Nanobody designs against the twitching motility protein PilT

The binder covers a mostly helical surface of PilT from Actinomycetota, where nonpolar side chains lie among charged ones.

Target: MTYLLDTHALVWALTAPEKLSARAREVITDLGNELAVSAASAWELSTKVRLGKWPEADLLLDGFAAHVRRLRAAPLAISIDDSLAAGRLAWVHRDPFDRMLVAQAASRGITIITMDRAIADYAVSTLW

Starting nanobody: DVQLVESGGGVVQPGGSLRLSCVASGYSVSNLVVGWYRQAPGKEREKVAHILGGDPTYYADSAKGRFTISRDESKNTVYLQMNSLRPEDTAAYYCRAAIVAERLSYWGQGTLVTVSS

The predicted pose of the binder on its target:
Amino acid sequence: MTYLLDTHALVWALTAPEKLSARAREVITDLGNELAVSAASAWELSTKVRLGKWPEADLLLDGFAAHVRRLRAAPLAISIDDSLAAGRLAWVHRDPFDRMLVAQAASRGITIITMDRAIADYAVSTLW
Amino acid sequence: DVQLVESGGGVVQPGGSLRLSCVASGYSVSNLVVGWYRQAPGKEREKVAHILGGDPTYYADSAKGRFTISRDESKNTVYLQMNSLRPEDTAAYYCRAAIVAERLSYWGQGTLVTVSS
């Protein structure tokens, strides 16, 4: 099956995978599953580092694409259609990165790996 | 609270080698992202290398091919093996550790490396 990592799940998977839930860790390590990492997560991380809101994530920016490849995760580009869908979600949640992740997952029928309650309450399918 | 203690700095001739150690306490090094940084006099602090909790490594262009970062979980220590040292590697070297998802980071006090003929 195909799973989309949310930004926090991605950070755990890259930096301290034993901190993932047992279920998320099993899904991420199962070679029969396909993982995706959205460009929205790269954008979120680099933005929050620049703004001083997540300075520790600076450690991840250098070599980021290589680190994602080591997870066996496919990069997921943002299309115009993804962007329109994210903006049109009937969801009061304002975070544009979360909205992009939800829109990309919904349009592809894939499950989001996330511990975020707001995403879990709205998205079609989530796992943690 | 995480504490980091660097050691292994010293004076070495060009072409020589040194191994820096960063001993962590208060948290398992296997759950930390650890980076080595350096600051030469009058220059900005720059990252040299990092190692993620899952084993992936990164090297700055100036270090690639000459430096190796590694982790020894039994000693709760991260190493920077520095080979083929050059005068421009002269700097104070600092260990930084982070629990990135928790937005916490820590610095050591540094160890001095001098490369001179």
């Amino acid at each position: 099956m195909t799973y989309l990592l949310d930004t926090h799940a991605l950070v755990w998977a890259l930096t301290a995978p034993e901190k993932l839930s047992a279920r998320a860790r099993e899904v991420i390590t199962d070679l029969g599953n396909e993982l995706a990492v959205s460009a929205a997560s790269a954008w979120e991380l680099s933005t929050k580092v620049r703004l001083g809101k997540w300075p520790e994530a600076d450690l991840l920016l250098d070599g980021f694409a290589a680190h994602v490849r080591r997870l066996r995760a496919a990069p997921l580009a943002i299309s115009i259609d993804d962007s329109l869908a994210a903006g049109r979600l009937a969801w009061v949640h304002r975070d544009p990165f979360d909205r992009m992740l939800v829109a990309q997952a919904a349009s592809r029928g894939i499950t989001i790996i996330t511990m975020d309650r707001a995403i879990a309450d709205y998205a079609v399918s989530t796992l943690w | 609270d995480v504490q980091l203690v660097e050691s292994g700095g010293g004076v070495v001739q060009p072409g020589g080698s040194l191994r820096l150690s960063c001993v962590a306490s208060g948290y398992s090094v296997s759950n930390l992202v650890v980076g080595w940084y350096r600051q030469a006099p009058g220059k900005e602090r720059e990252k040299v290398a990092h190692i993620l909790g899952g084993d992936p490594t990164y090297y700055a262009d100036s270090a690639k091919g000459r430096f190796t970062i590694s982790r020894d979980e039994s000693k709760n220590t991260v190493y920077l093996q520095m080979n083929s040292l050059r005068p421009e590697d002269t700097a104070a070297y600092y260990c930084r550790a982070a629990i990135v998802a928790e937005r916490l980071s820590y610095w050591g006090q540094g160890t001095l490396v001098t490369v001179s003929s």

Numbering is sequential along each chain, with no antibody scheme. All structures and binding effects are computed, not measured. Each design makes swaps in the binder and is compared with the reference, the best design so far.

1. Tyr27 to Trp and Tyr58 to Leu. Tyr27 (CDR1) grazes the target's Lys19, and Tyr58 (CDR2) rests on its Asp62 and Gly63. In this variant, the predicted interaction is weakened. Trp27 packs against Lys19, but Leu58 hardly reaches the target, and binder Lys47 trades its salt bridge to Asp62 for one to target Asp58. Position 58 may need a broad ring.

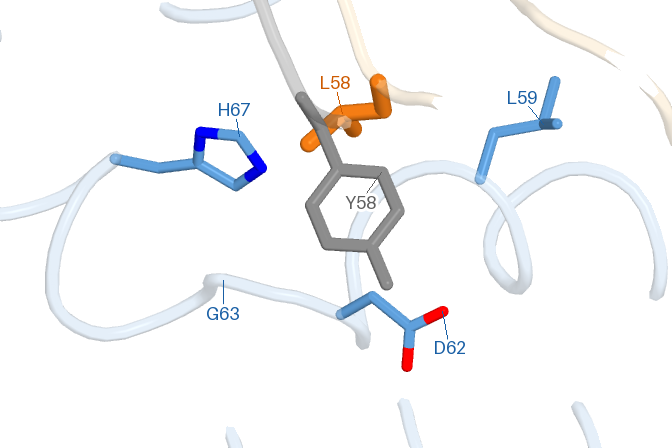
Tyr58 to Leu (old side chain gray, new orange), with target Leu59, Asp62, Gly63 and His67 in blue. In every panel, a dashed line is a polar contact in that particular model; the text goes by what most predictions agree on, which may be fewer bonds.

2. His50 to Gln and Glu102 to Met. His50 (CDR2) hydrogen-bonds to the target's His67 and Leu59 backbone, while Glu102 (CDR3) lies against its Trp12. Put simply, the pair is predicted to make this binder stick far less tightly. The complex can no longer be modelled with confidence. Losing the histidine's bonds is a plausible cause, though neither swap is tested alone.

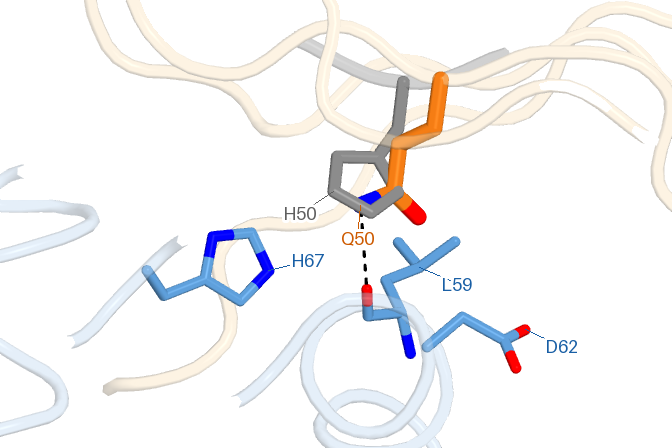
His50 to Gln, with target Leu59, Asp62 and His67.

3. Ser30 to Thr and Thr57 to Gln. Ser30 (CDR1) just brushes the target's Glu18, and Thr57 (CDR2) its His67. The swaps greatly weaken predicted binding. Neither new residue keeps a steady contact, while binder Glu102 gains a salt bridge to target Lys19. These small changes do not explain the loss.

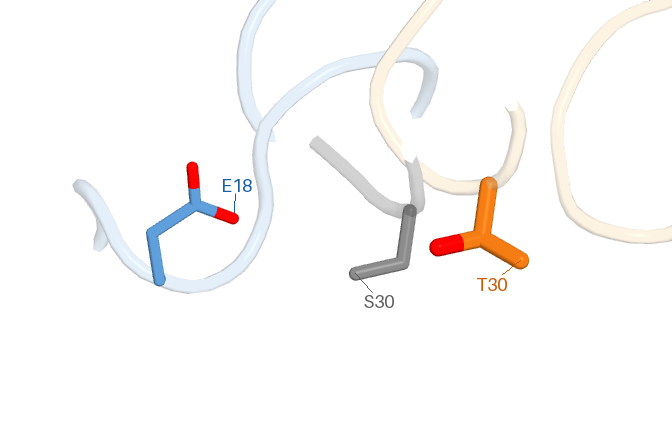
Ser30 to Thr, with target Glu18.

4. Asn31 to Ser and Pro56 to Met. Asn31 (CDR1) packs against the target's Ala16 and Glu18, hydrogen-bonding to the latter, and Pro56 (CDR2) skims its His67 and Arg70. Here the modelled interaction is strengthened, and this becomes the reference. Ser31 keeps the hydrogen bond, Met56 spreads over target Leu14, His67, Arg70 and Leu71, and binder Gly53 gains a backbone bond to Leu14. The longer side chain and that bond may both contribute.

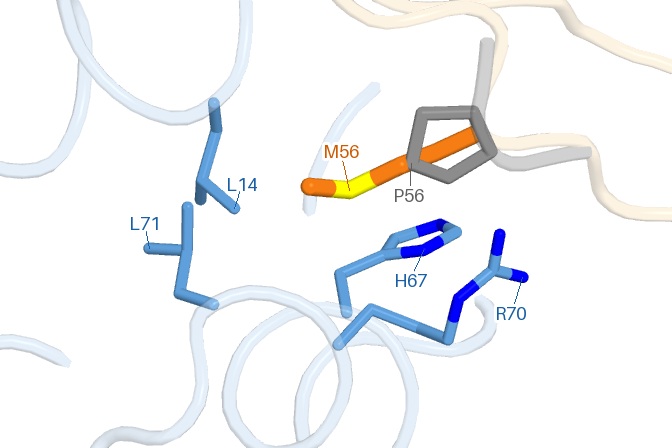
Pro56 to Met, with target Leu14, His67, Arg70 and Leu71.

5. Leu52 to Tyr and Tyr58 to Asn. Leu52 (CDR2) nestles against the target's Leu14, Leu60 and His67, and Tyr58 covers its Asp62 and Gly63. The binder is expected to stick much less tightly. Tyr52 meets target Leu59 instead, Asn58 has no steady contact, and binder His50 loses its backbone bond. Tyrosine's hydroxyl may suit the largely nonpolar patch poorly, and position 58 again lacks a ring.

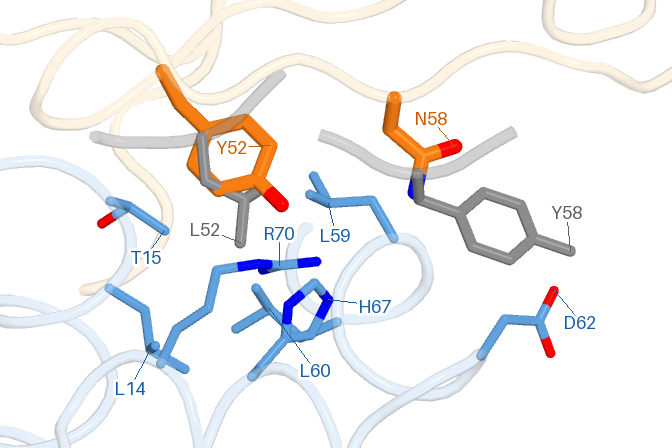
Leu52 to Tyr and Tyr58 to Asn, with target Leu14, Leu59, Leu60, Asp62 and His67.

6. Tyr58 to Trp and Ala101 to Met. Tyr58 lies on the target's Asp62 and Gly63, and Ala101 (CDR3) on its Trp12. Together the swaps improve predicted binding, giving a new reference. Trp58 stays on Asp62, while Met101 reaches target His8, Val11, Trp12 and Trp54. Flexible methionine probably fills this aromatic corner better, although the credit cannot be divided.

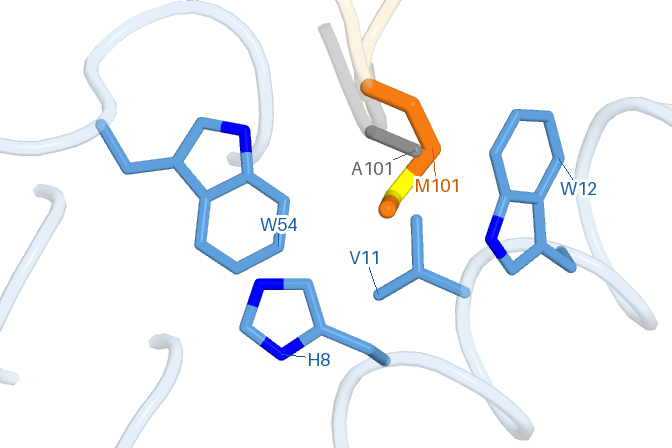
Ala101 to Met, with target His8, Val11, Trp12 and Trp54.

7. Leu52 to Thr and Gly53 to Ser. Leu52 contacts the target's Leu60 and His67, and Gly53 (CDR2) bonds backbone to backbone with its Leu14. In this variant, the computed interaction is weakened. Thr52 scarcely reaches the patch, and Ser53 leans on target Thr15 without the backbone bond. Threonine seems too short, and the loop may need glycine's freedom.

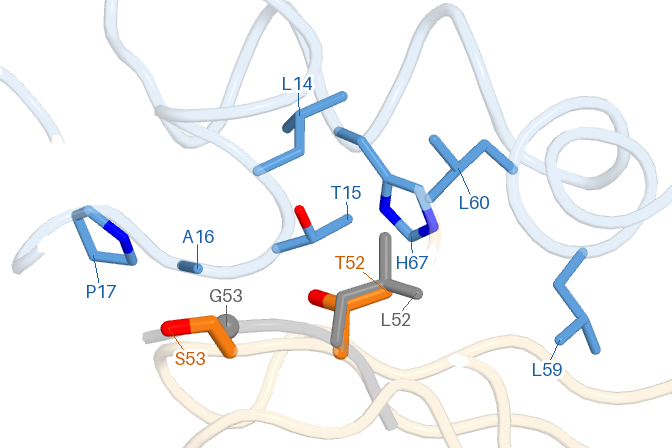
Gly53 to Ser and Leu52 to Thr, with target Leu14, Thr15, Leu60 and His67.

8. Leu52 to Phe and Met101 to Ala. Leu52 sits against the target's Leu60 and His67, and Met101 against its His8, Val11, Trp12 and Trp54. The binder is predicted to stick about as before, so the reference stays. Phe52 adds target Leu14 and Thr15, Ala101 keeps only Trp12, and Gly53 loses its backbone bond. Gains and losses may cancel, or each may matter little.

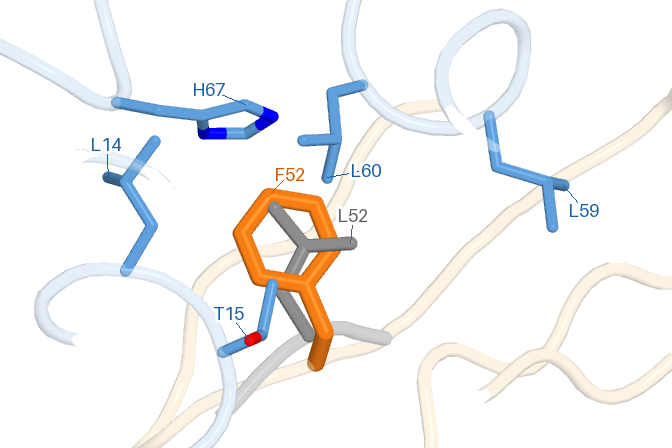
Leu52 to Phe, with target Leu14, Thr15, Leu60 and His67.

9. Gly54 to Asn and Asp55 to Gly, both in CDR2. Gly54 has no steady contact, and Asp55 only grazes the target's Arg70. The pair improves modelled binding and is carried forward. Asn54 hydrogen-bonds to the backbone of target Ala13 and Leu14 and packs against Leu14 and Pro17. These bonds likely anchor the loop, while Gly55, without steady contacts, may ease the turn.

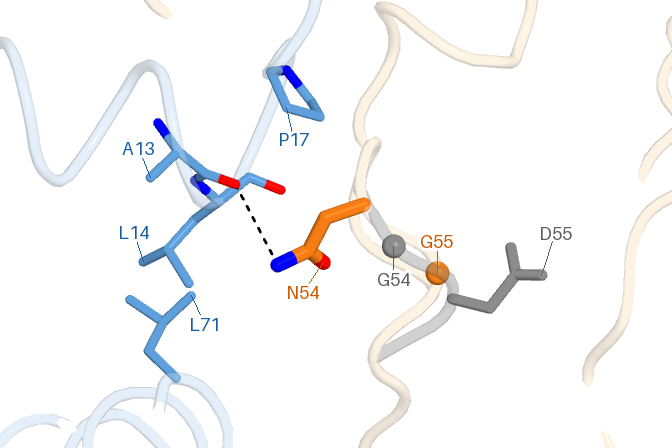
Gly54 to Asn and Asp55 to Gly, with target Ala13, Leu14 and Pro17.

10. Ser31 to Leu and Gly53 to Pro. Ser31 hydrogen-bonds to the target's Glu18, and Gly53 to its Leu14 backbone. With these swaps, the predicted interaction is weakened. Leu31 makes only glancing contact, Pro53 rests on target Thr15, and the hydrogen bonds from binder positions 31, 53 and 54 disappear. Proline, rigid and lacking an amide hydrogen, probably disturbs the loop.

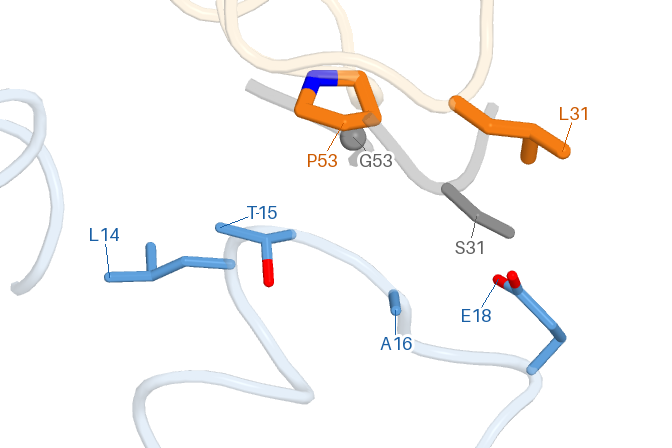
Gly53 to Pro and Ser31 to Leu, with target Leu14, Thr15 and Glu18.

11. Asn54 to Leu and Trp58 to Tyr. Asn54 bonds to the target's Ala13 and Leu14, and Trp58 covers its Asp62. Put simply, the binder is expected to stick less tightly. Tyr58 regains target Gly63, but Leu54 keeps only its packing on Pro17. The lost hydrogen bonds are a likely cause, though the smaller ring may contribute.

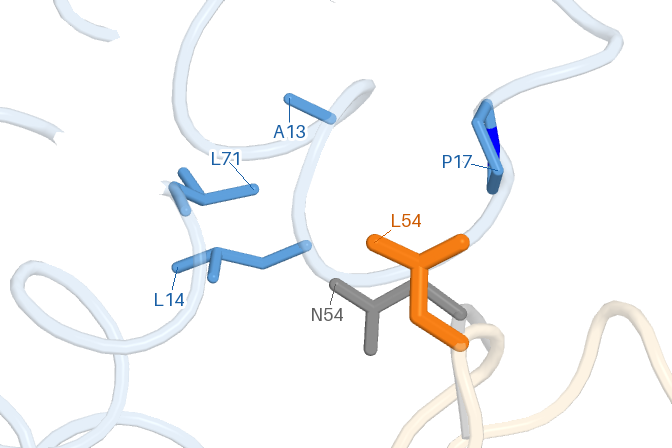
Asn54 to Leu, with target Ala13, Leu14 and Pro17.

12. Leu52 to Val and Arg103 to Leu. Leu52 touches the target's Leu14, Leu60 and His67, and Arg103 (CDR3) lies along its Trp54. The swaps weaken computed binding. Leu103 still meets Trp54, whereas Val52 retains only Leu14. Like threonine, valine appears too short to span the patch.

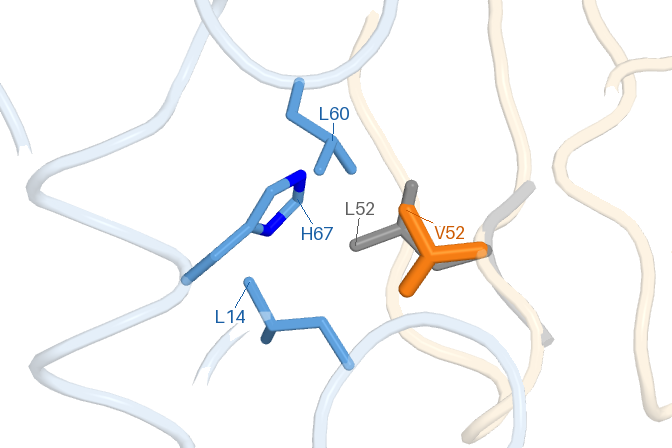
Leu52 to Val, with target Leu14, Leu60 and His67.

13. Ser31 to Tyr and Met56 to Asp. Ser31 bonds to the target's Glu18, and Met56 packs against its His67, Arg70 and Leu71. The predicted interaction is roughly preserved, leaving the reference unchanged. Tyr31 lies across target Glu18 and Lys19, Asp56 keeps only Arg70, and binder Asn54 loses its bond to target Ala13. Either both positions are tolerant or the tyrosine's packing offsets the losses.

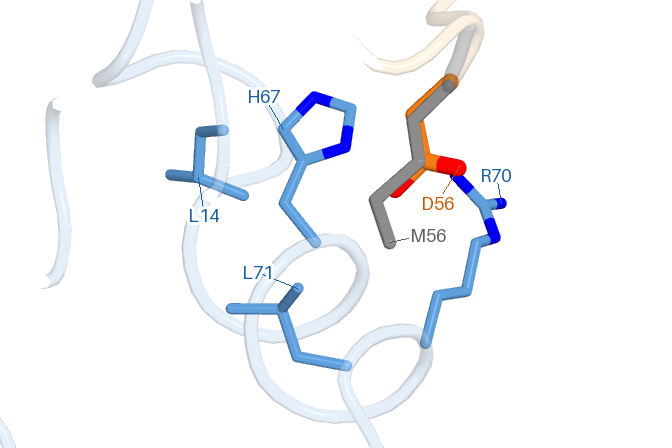
Met56 to Asp, with target His67, Arg70 and Leu71.

14. Tyr27 to Trp and Ser30 to Asp. Tyr27 skims the target's Lys19, and Ser30 its Thr15 and Glu18. The binder is modelled as sticking much as before, and neither swap is kept. Trp27 has no steady contact and Asp30 just brushes Thr15. Tolerating Trp27 here hints that Leu58 caused the loss in design 1.

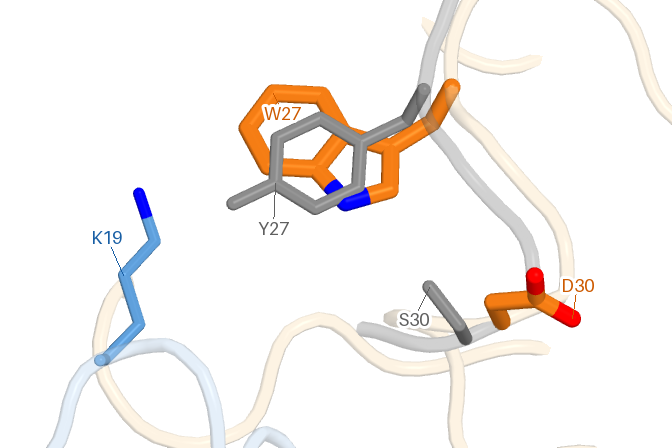
Ser30 to Asp and Tyr27 to Trp, with target Lys19.

15. Tyr27 to Asp and Ala98 to Lys. Tyr27 grazes the target's Lys19, and Ala98 (CDR3) sits against its Glu56. The pair sharply weakens predicted binding. Asp27 makes no steady contact. Lys98 forms a salt bridge with target Asp58 and presses on target Leu59, which loses its packing with binder Tyr37 and its bonds to Lys47 and His50. Crowding may outweigh the favorable charge.

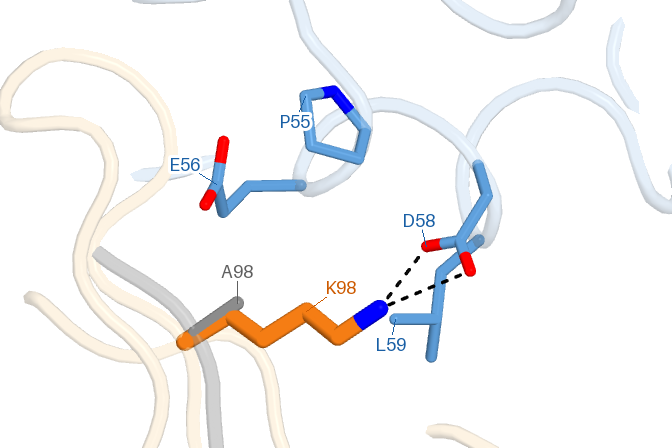
Ala98 to Lys, with target Glu56, Asp58 and Leu59.

16. Val33 to Tyr and Asn54 to His. Val33 (CDR1) packs against the target's Thr15 and Leu59, and Asn54 bonds to its Ala13 and Leu14. In this variant, the modelled interaction is greatly weakened. Tyr33 keeps only Leu59, His54 packs without hydrogen bonding, and Gly53 loses its backbone bond. Either bulkier residue could be pushing CDR2 out of place.

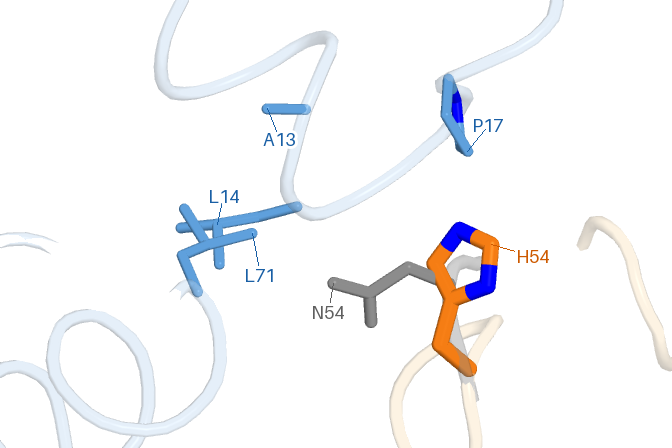
Asn54 to His, with target Ala13, Leu14 and Pro17.

The best overall is design 9, which carries Ser31, Asn54, Gly55, Met56, Trp58 and Met101. It is predicted to bind far better than the start, with a confidently modelled interface.

Final sequence: DVQLVESGGGVVQPGGSLRLSCVASGYSVSSLVVGWYRQAPGKEREKVAHILGNGMTWYADSAKGRFTISRDESKNTVYLQMNSLRPEDTAAYYCRAAIVMERLSYWGQGTLVTVSS

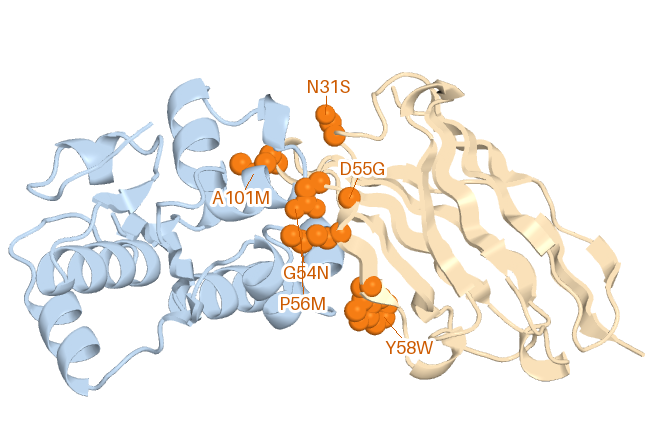
The final complex, target pale blue and binder pale orange, with side chains that differ from the start as orange spheres.

Because the swaps come in pairs, preferences at single positions are inferences. The predictions favor a CDR2 that hydrogen-bonds to the target's backbone, through Gly53 and Asn54 at Ala13 and Leu14 and through His50 at Leu59. They also favor leucine or perhaps phenylalanine at binder position 52, and an aromatic ring at 58 over target Asp62. In CDR3, Val100 and Met101 cover the nonpolar surface around target Val11 and Trp54, while framework Lys47 and CDR3 Arg96 pair with target Asp62 and Asp58, respectively. Binder positions 31 and 56 may allow more variety. The predictions argue against short or hydroxyl-bearing residues at 52, replacing His50, Gly53 or Asn54, and adding bulk at 33 or 98 beside the target's Leu59, even when it brings a salt bridge.